# Designing a minibinder against HigA

The target was the bacterial killer suppression protein HigA.

Target sequence: MDVNFKSKKLKKVCESMKELQKNFGRQCARKIARRLEVLVSADNLEHVPHTPPERCHQLTQDKDELFAVDVEKQWRIIFIPDHNPIPRKKDGGIDKEKITSIVITDICEDYHR

Starting binder: DIERIVKEAFERLYKKAKGNIKNVRILMLQLQATLMDQGISDEEIEEIAKIFEEEFKEYEEKQ

Predicted structure:
């Protein structure tokens, strides 16, 4: 998929192994790089694994368009579909097979604490 | 020859990204993570990153 970043700061951090390590530590940085590669390599959002280690899933907040993949422990990459309009099935659920572009909005510890 | 290896890796990742140059940066991060797992030093990873950025710059200048 196409992977974009919500902010210039997040983009700068996620495009440099040195910056990733500085912000998240060596082990977490390596796993973030692997998760980002999984997102880039997937043809669409349906192909992002729902099983460990990724555990791709939709978050249950208002504005129910948020998704997460696990990095390690309680760390997650948070993203949204980068489509306007967002593709939906007849039942109103997001049509993940049609999602080919995403925006990373945050990399955080336990987004739903 | 590290420079040749990095240039060959860049071309391979560029094809994998189907010419989406911004995605090549992400793929190159994963390659660096793999090399770190294999015991490549942080100094060597930084050298690889510098060579990669030079190659990236050349592709941007073709636009």

All structures and outcomes here were computed, not measured, with each change judged by how a structure predictor rated the interface.

## The second helix and its flanks

Trial 1 made the binder substitutions R25->I + M36->R + I40->W. R25 had rested against target E15, M36 against target M17, R26 and R30, and loop residue I40 had grazed target R26. The variant came out behind in the prediction.

I25 kept its contact, but W40 found no lasting partner, and R36 gave up the methionine's packing while bringing a positive charge near target R26. That exchange seemed the likeliest cause, though it was not tested alone.

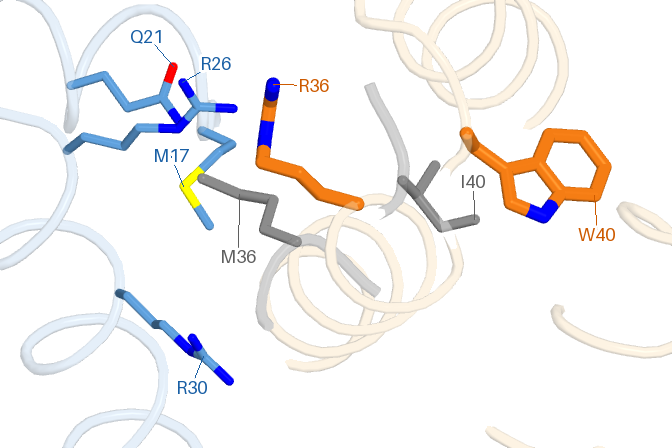
M36->R and I40->W with target M17, Q21, R26 and R30, showing old side chains in gray, new ones in orange and target residues in blue. In every panel, a dashed line is a polar contact in that particular model; some don't hold up in repeat predictions, and the text doesn't count them.

Trial 2 tried N23->Y + A33->Q on the starting design. N23 had hydrogen-bonded to the backbone of target M1 and touched target V40, while A33 lay against target R30. The calculation strongly disfavored the pair. The binder could not be placed reliably, leaving no new contacts to interpret. Either larger side chain may have crowded a close-fitting site.

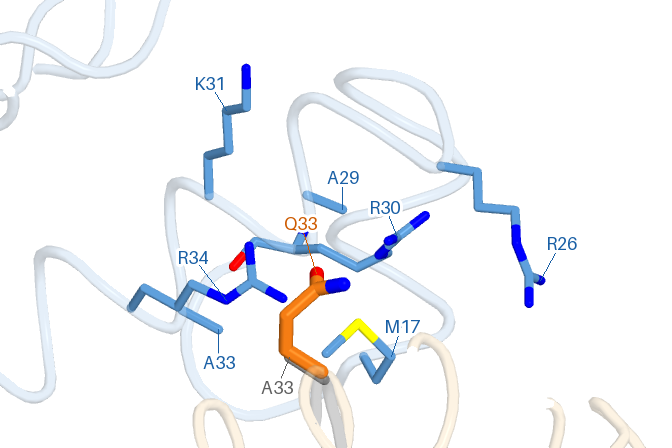
A33->Q, laid onto the earlier design's pose, with target M17, R26, A29, R30, K31, A33 and R34.

In trial 3, R25->M + D37->E replaced the arginine beside target E15 and an aspartate that formed salt bridges with target R30 and R34. Predicted binding was essentially unchanged, so the starting design stayed. M25 still touched target E15, suggesting that a positive charge was unnecessary there. Binder E37 lost the bridge to target R34 but both bridged to and leaned on target R30, perhaps an even trade.

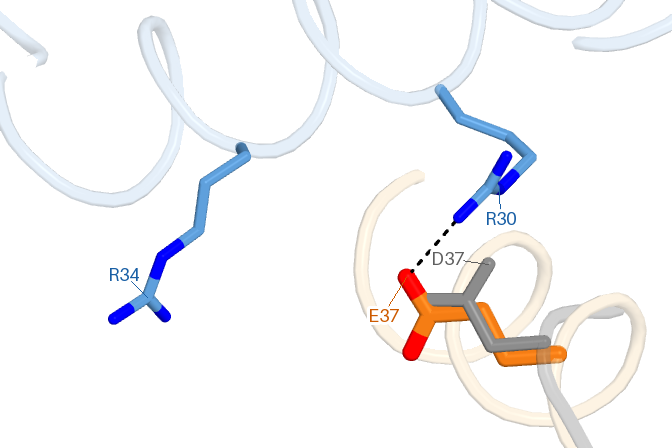
D37->E with target R30 and R34.

Trial 4 combined R25->N + Q30->S + D42->E. R25 had contacted target E15, Q30 had lain against target A33 and E37, and D42, on the third helix, had paired with target R26. The set was predicted to be tolerated, with no gain to carry forward.

N25 hydrogen-bonded to the backbone of target E15, S30 to target E37, and the unchanged T34 to target R34, while E42 kept the salt bridge. The new polar contacts may have made up for the shorter side chains at 25 and 30.

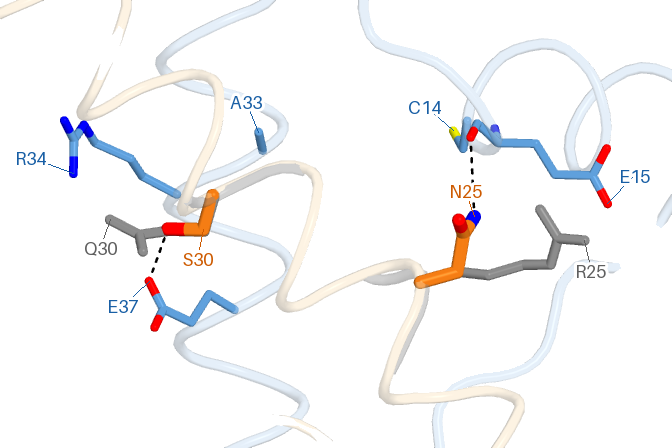
Q30->S and R25->N with target C14, E15, A33, R34 and E37.

## Around the start of the second helix

Trial 5 introduced K16->T + L29->Y. K16, on the first helix, had formed a salt bridge with target E37, and L29 had nestled among target E15, S16, M17 and L20. Predicted binding was far weaker, and the pair was dropped. No trustworthy arrangement of the complex emerged. A tyrosine too bulky for the leucine's niche was a plausible cause, although its effect could not be separated from the loss of K16.

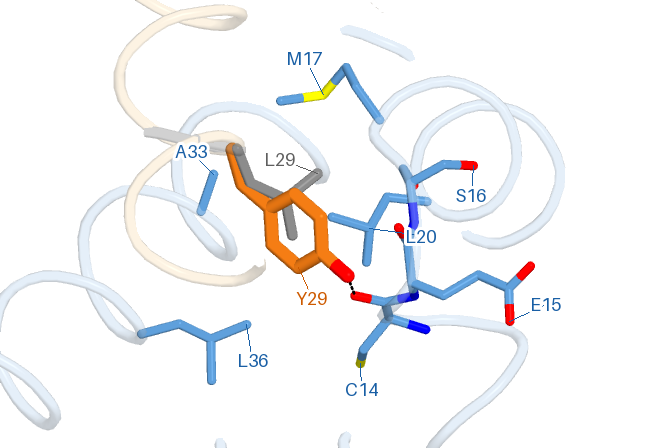
L29->Y with target C14, E15, S16, M17, L20, A33 and L36.

Trial 6, N20->H + L27->A, altered a loop asparagine that hydrogen-bonded to target D2 and a leucine that covered target V40. It came out behind the starting design. H20 held no consistent contact, and A27 only brushed target E37. Binder K22 gained a salt bridge to target D2, apparently too little to offset the lost hydrogen bond and hydrophobic packing.

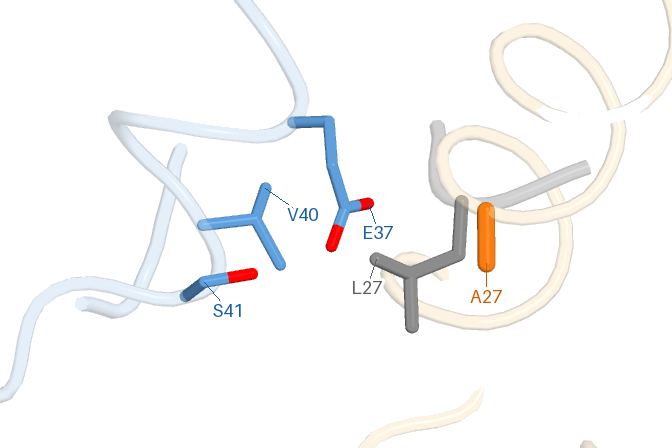
L27->A with target E37, V40 and S41.

Trial 7 made the single substitution K22->I, removing a lysine that hydrogen-bonded to target N4. It was favored by the calculation and became the best design so far.

I22 settled against N4 and F5 on a target strand. Binder N23 and Q30 gained hydrogen bonds to the backbones of target V3 and R34, respectively, while K16 lost its bridge to target E37 and L29 its contact with target E15. Removing a flexible, charged side chain may have helped this end of the helix seat against the strand, with isoleucine's packing a possible bonus.

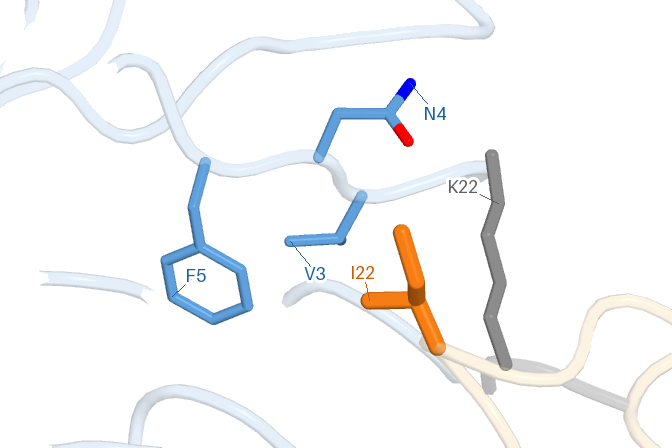
K22->I with target V3, N4 and F5.

## The middle of the interface and its edges

Trial 8 added I5->F + Q30->G + T34->R. Neither I5 nor T34 had been in regular contact with the target, whereas Q30 had touched target R34 and E37 and hydrogen-bonded to the former's backbone. The variant came out ahead in the prediction, and all three substitutions were kept.

Binder R34 formed a salt bridge with target E37 and lay against target R34 despite their like charges. G30 made only glancing contact, and F5 stayed off the interface. Binder A33 gained contact with target R34, while I22 lost target N4 and N23 lost its bond to target M1. Glycine may have made room for the arginine's bridge, but no single substitution could be credited.

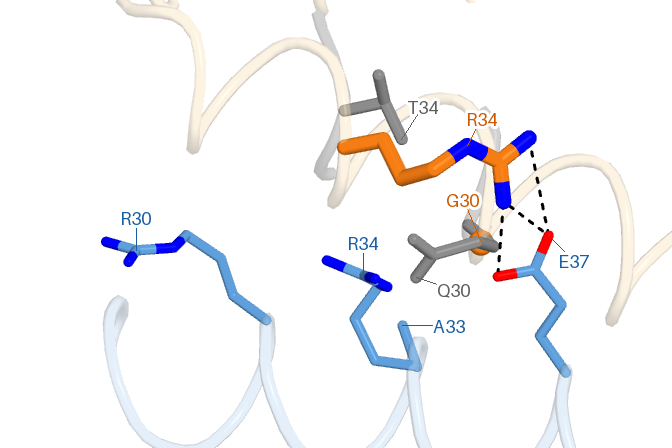
Q30->G and T34->R with target R30, A33, R34 and E37.

Trial 9 tested N20->K, at the loop position that hydrogen-bonded to target D2. The prediction was level with the best design so far, so N20 remained. The lysine lay against target D2 and formed a salt bridge with it. One polar link had replaced another, probably of similar worth.

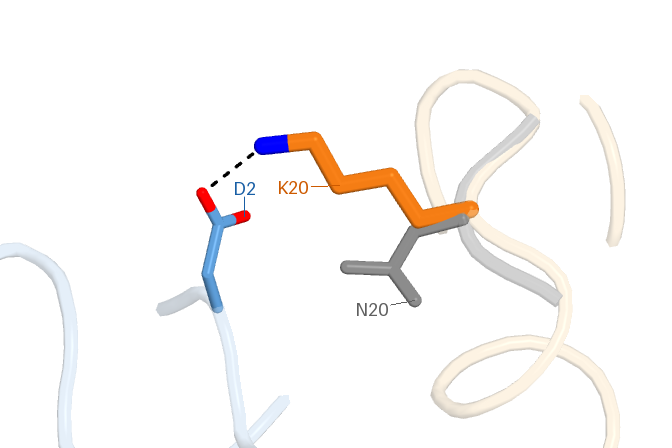
N20->K with target D2.

In trial 10, D42->W removed the third helix's salt bridge to target R26. The substitution was predicted to be tolerated but offered no advantage and was not kept. Tryptophan spread across target M17, Q21 and R26, and this broader packing may have compensated for the missing charge pair.

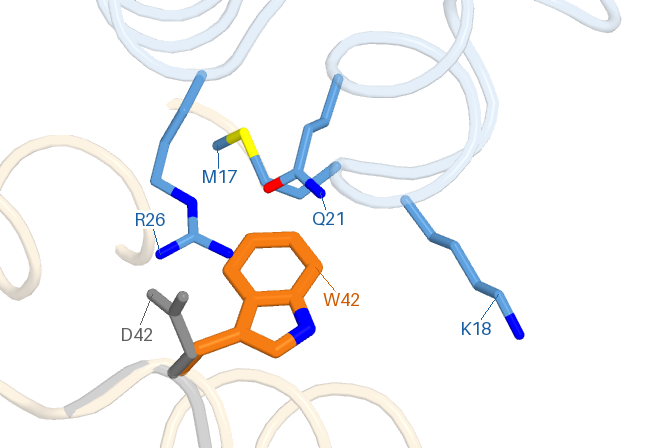
D42->W with target M17, K18, Q21 and R26.

Trial 11 took I40->W alone, replacing a loop residue that only skimmed target R26. The calculation had no clear preference, and I40 stayed. Tryptophan made the same marginal contact, so its bulk seemed to go unused. This hinted that the setback in trial 1 came from the other substitutions, although the surrounding design had since changed.

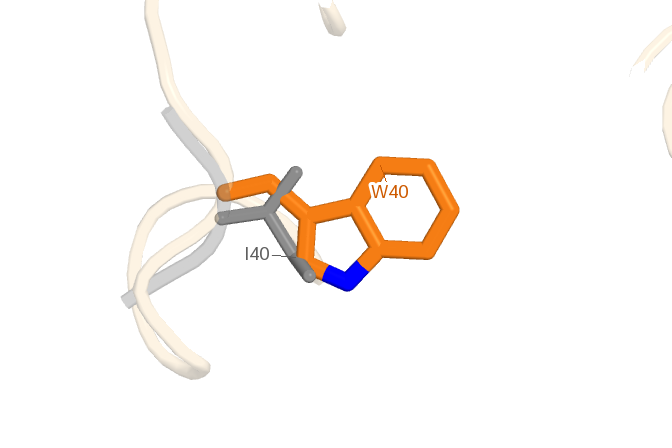
I40->W, with no target residue near enough to be drawn.

## Facing the target's arginines

Trial 12 paired I22->Y + M36->I. At this stage I22 touched target F5 and K11, and M36 lay across target M17, R26 and R30. Predicted binding hardly moved, and neither substitution was adopted.

I36 preserved the contacts with target M17 and R30, suggesting that another hydrophobic residue could serve there. Y22 had no persistent partner, and the contacts did not explain why that cost so little. Perhaps removing lysine had mattered more in trial 7 than adding isoleucine.

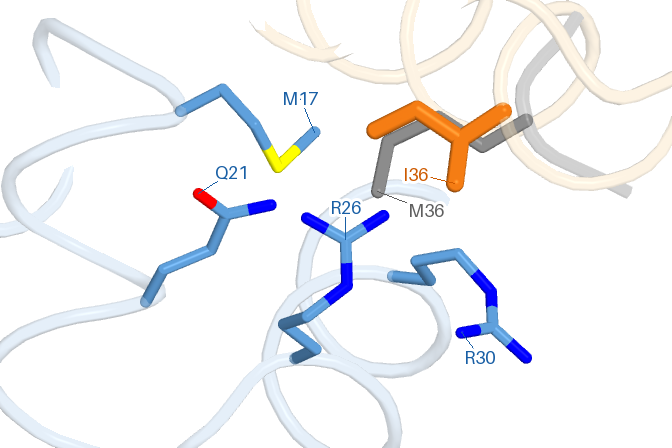
M36->I with target M17, Q21, R26 and R30.

Trial 13 applied R25->M + D37->E + E53->N. R25 was by then only just reaching target E15, D37 bridged target R30 and R34, and E53 sat outside the interface. The set was neutral in the prediction and was left behind. M25 contacted target F5 and E15, binder E37 held both bridges while leaning on target R30, and N53 remained uninvolved. The extra packing apparently added little in this combination.

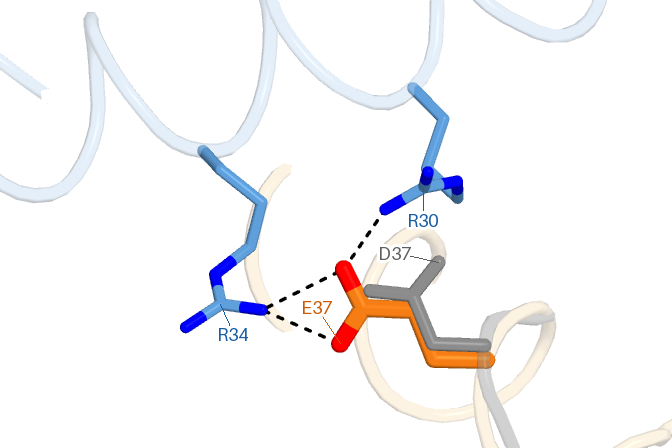
D37->E beside target R30 and R34.

Trial 14, L27->K + D42->E, changed the leucine on target V40 and the aspartate paired with target R26. It was predicted to be damaging, so the best design so far stood.

K27 still reached target V40, E42 kept the salt bridge, and N23 regained its bond to target M1. Since position 42 had accepted glutamate and tryptophan before, suspicion fell on the lysine. Holding a charge beside a hydrophobic valine probably carried a cost even though the contact survived.

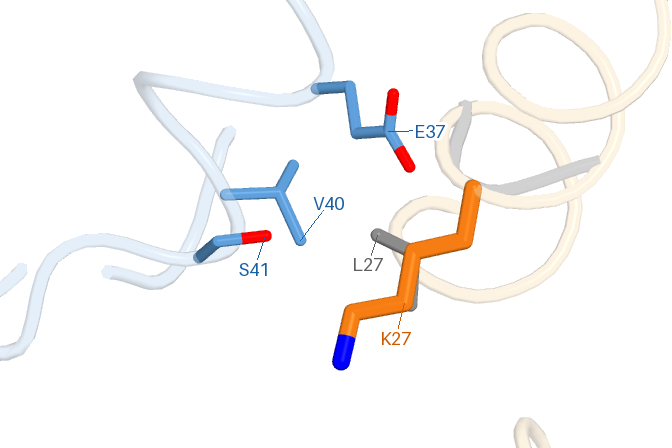
L27->K with target E37, V40 and S41.

Trial 15 made R34->T + M36->E. Binder R34 had bridged to target E37 and rested on target R34, while M36 had covered target M17, R26 and R30. The calculation disfavored the variant, and it was discarded.

T34 hydrogen-bonded to target R34, and E36 formed a salt bridge with target R26. These links apparently could not replace the arginine's bridge and the methionine's packing, though either loss might have dominated. As in trial 1, a charge at 36 had coincided with lost packing and weaker predicted binding.

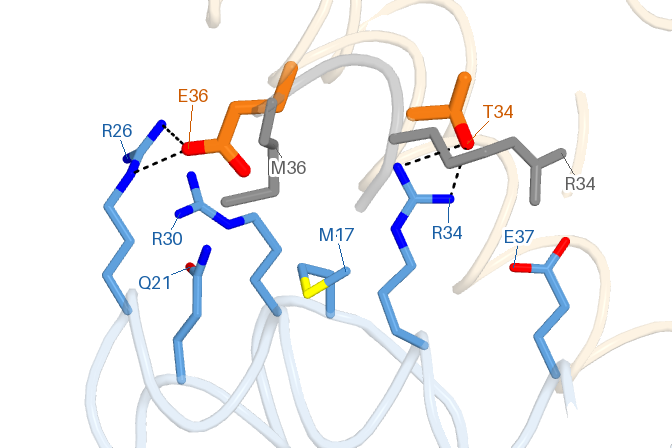
M36->E and R34->T with target M17, Q21, R26, R30, R34 and E37.

Trial 16 combined D37->E + F52->L. D37 had bridged target R30 and R34, while F52, on the third helix, had no sustained contact with the target. Predicted binding was stronger, and both substitutions were kept.

Binder E37 retained both bridges and now lay against both arginines. Farther away, K16 met target S41, I22 returned to target N4, and N23 recovered its bond to target M1. Glutamate's reach may have helped, but it had brought no net gain alongside other substitutions in trials 3 and 13. L52, still off the interface, may have contributed by adjusting how the binder's helices fitted together.

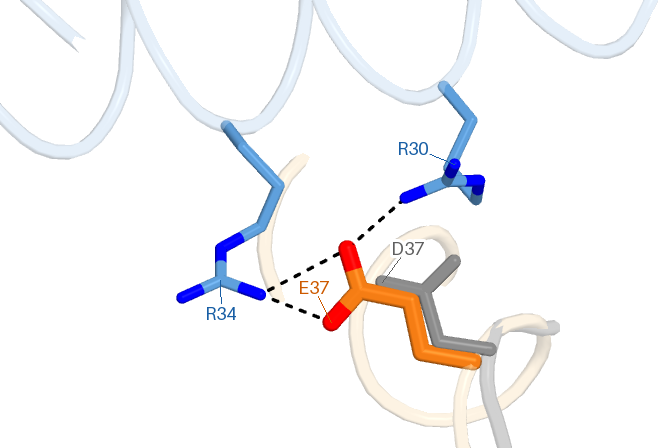
D37->E with target arginines R30 and R34.

## The whole interface

The design from trial 16 was the best overall and came out far ahead of the start in the prediction, with a confidently modelled interface. It carried I5->F + K22->I + Q30->G + T34->R + D37->E + F52->L.

Final binder: DIERFVKEAFERLYKKAKGNIINVRILMLGLQARLMEQGISDEEIEEIAKILEEEFKEYEEKQ

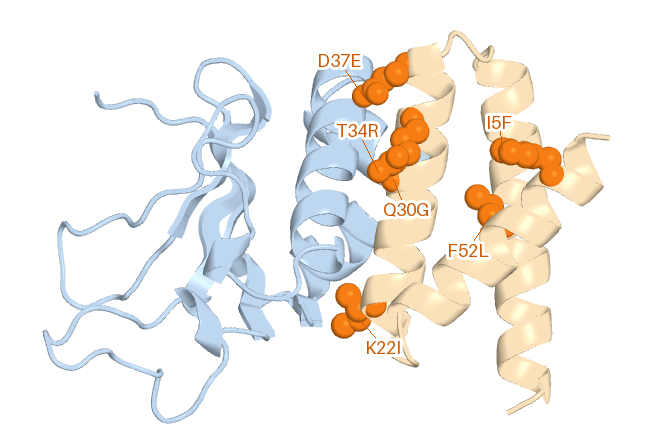
The final complex, with the target in pale blue, the binder in pale orange and side chains that differ from the start as orange spheres.

The predictions favored a binder whose second helix presented a hydrophobic stripe: L27 on target V40, L29 by target C14, S16 and M17, and M36 across target M17, R26 and R30. I26, never varied, sat among target V3, F5, L36 and V40. At the target's strand, isoleucine was preferred to lysine at binder position 22, and N23 hydrogen-bonded to the backbone of target M1 and V3.

Around that stripe, the favored designs matched the target's charges. Binder R34, introduced together with G30, reached target E37, and an acidic residue at binder position 37 engaged target R30 and R34. D42 and the untested E46 paired with target R26 and K18. Binder positions 25, 40 and 42 accepted quite different side chains, and either asparagine or lysine at 20 could hold target D2.

The warnings all came from combined substitutions, so they remained inferences. The predictions favored avoiding bulkier replacements for binder N23, L29 and A33, a small or charged residue at 27, and a charge of either sign in place of hydrophobic packing at 36.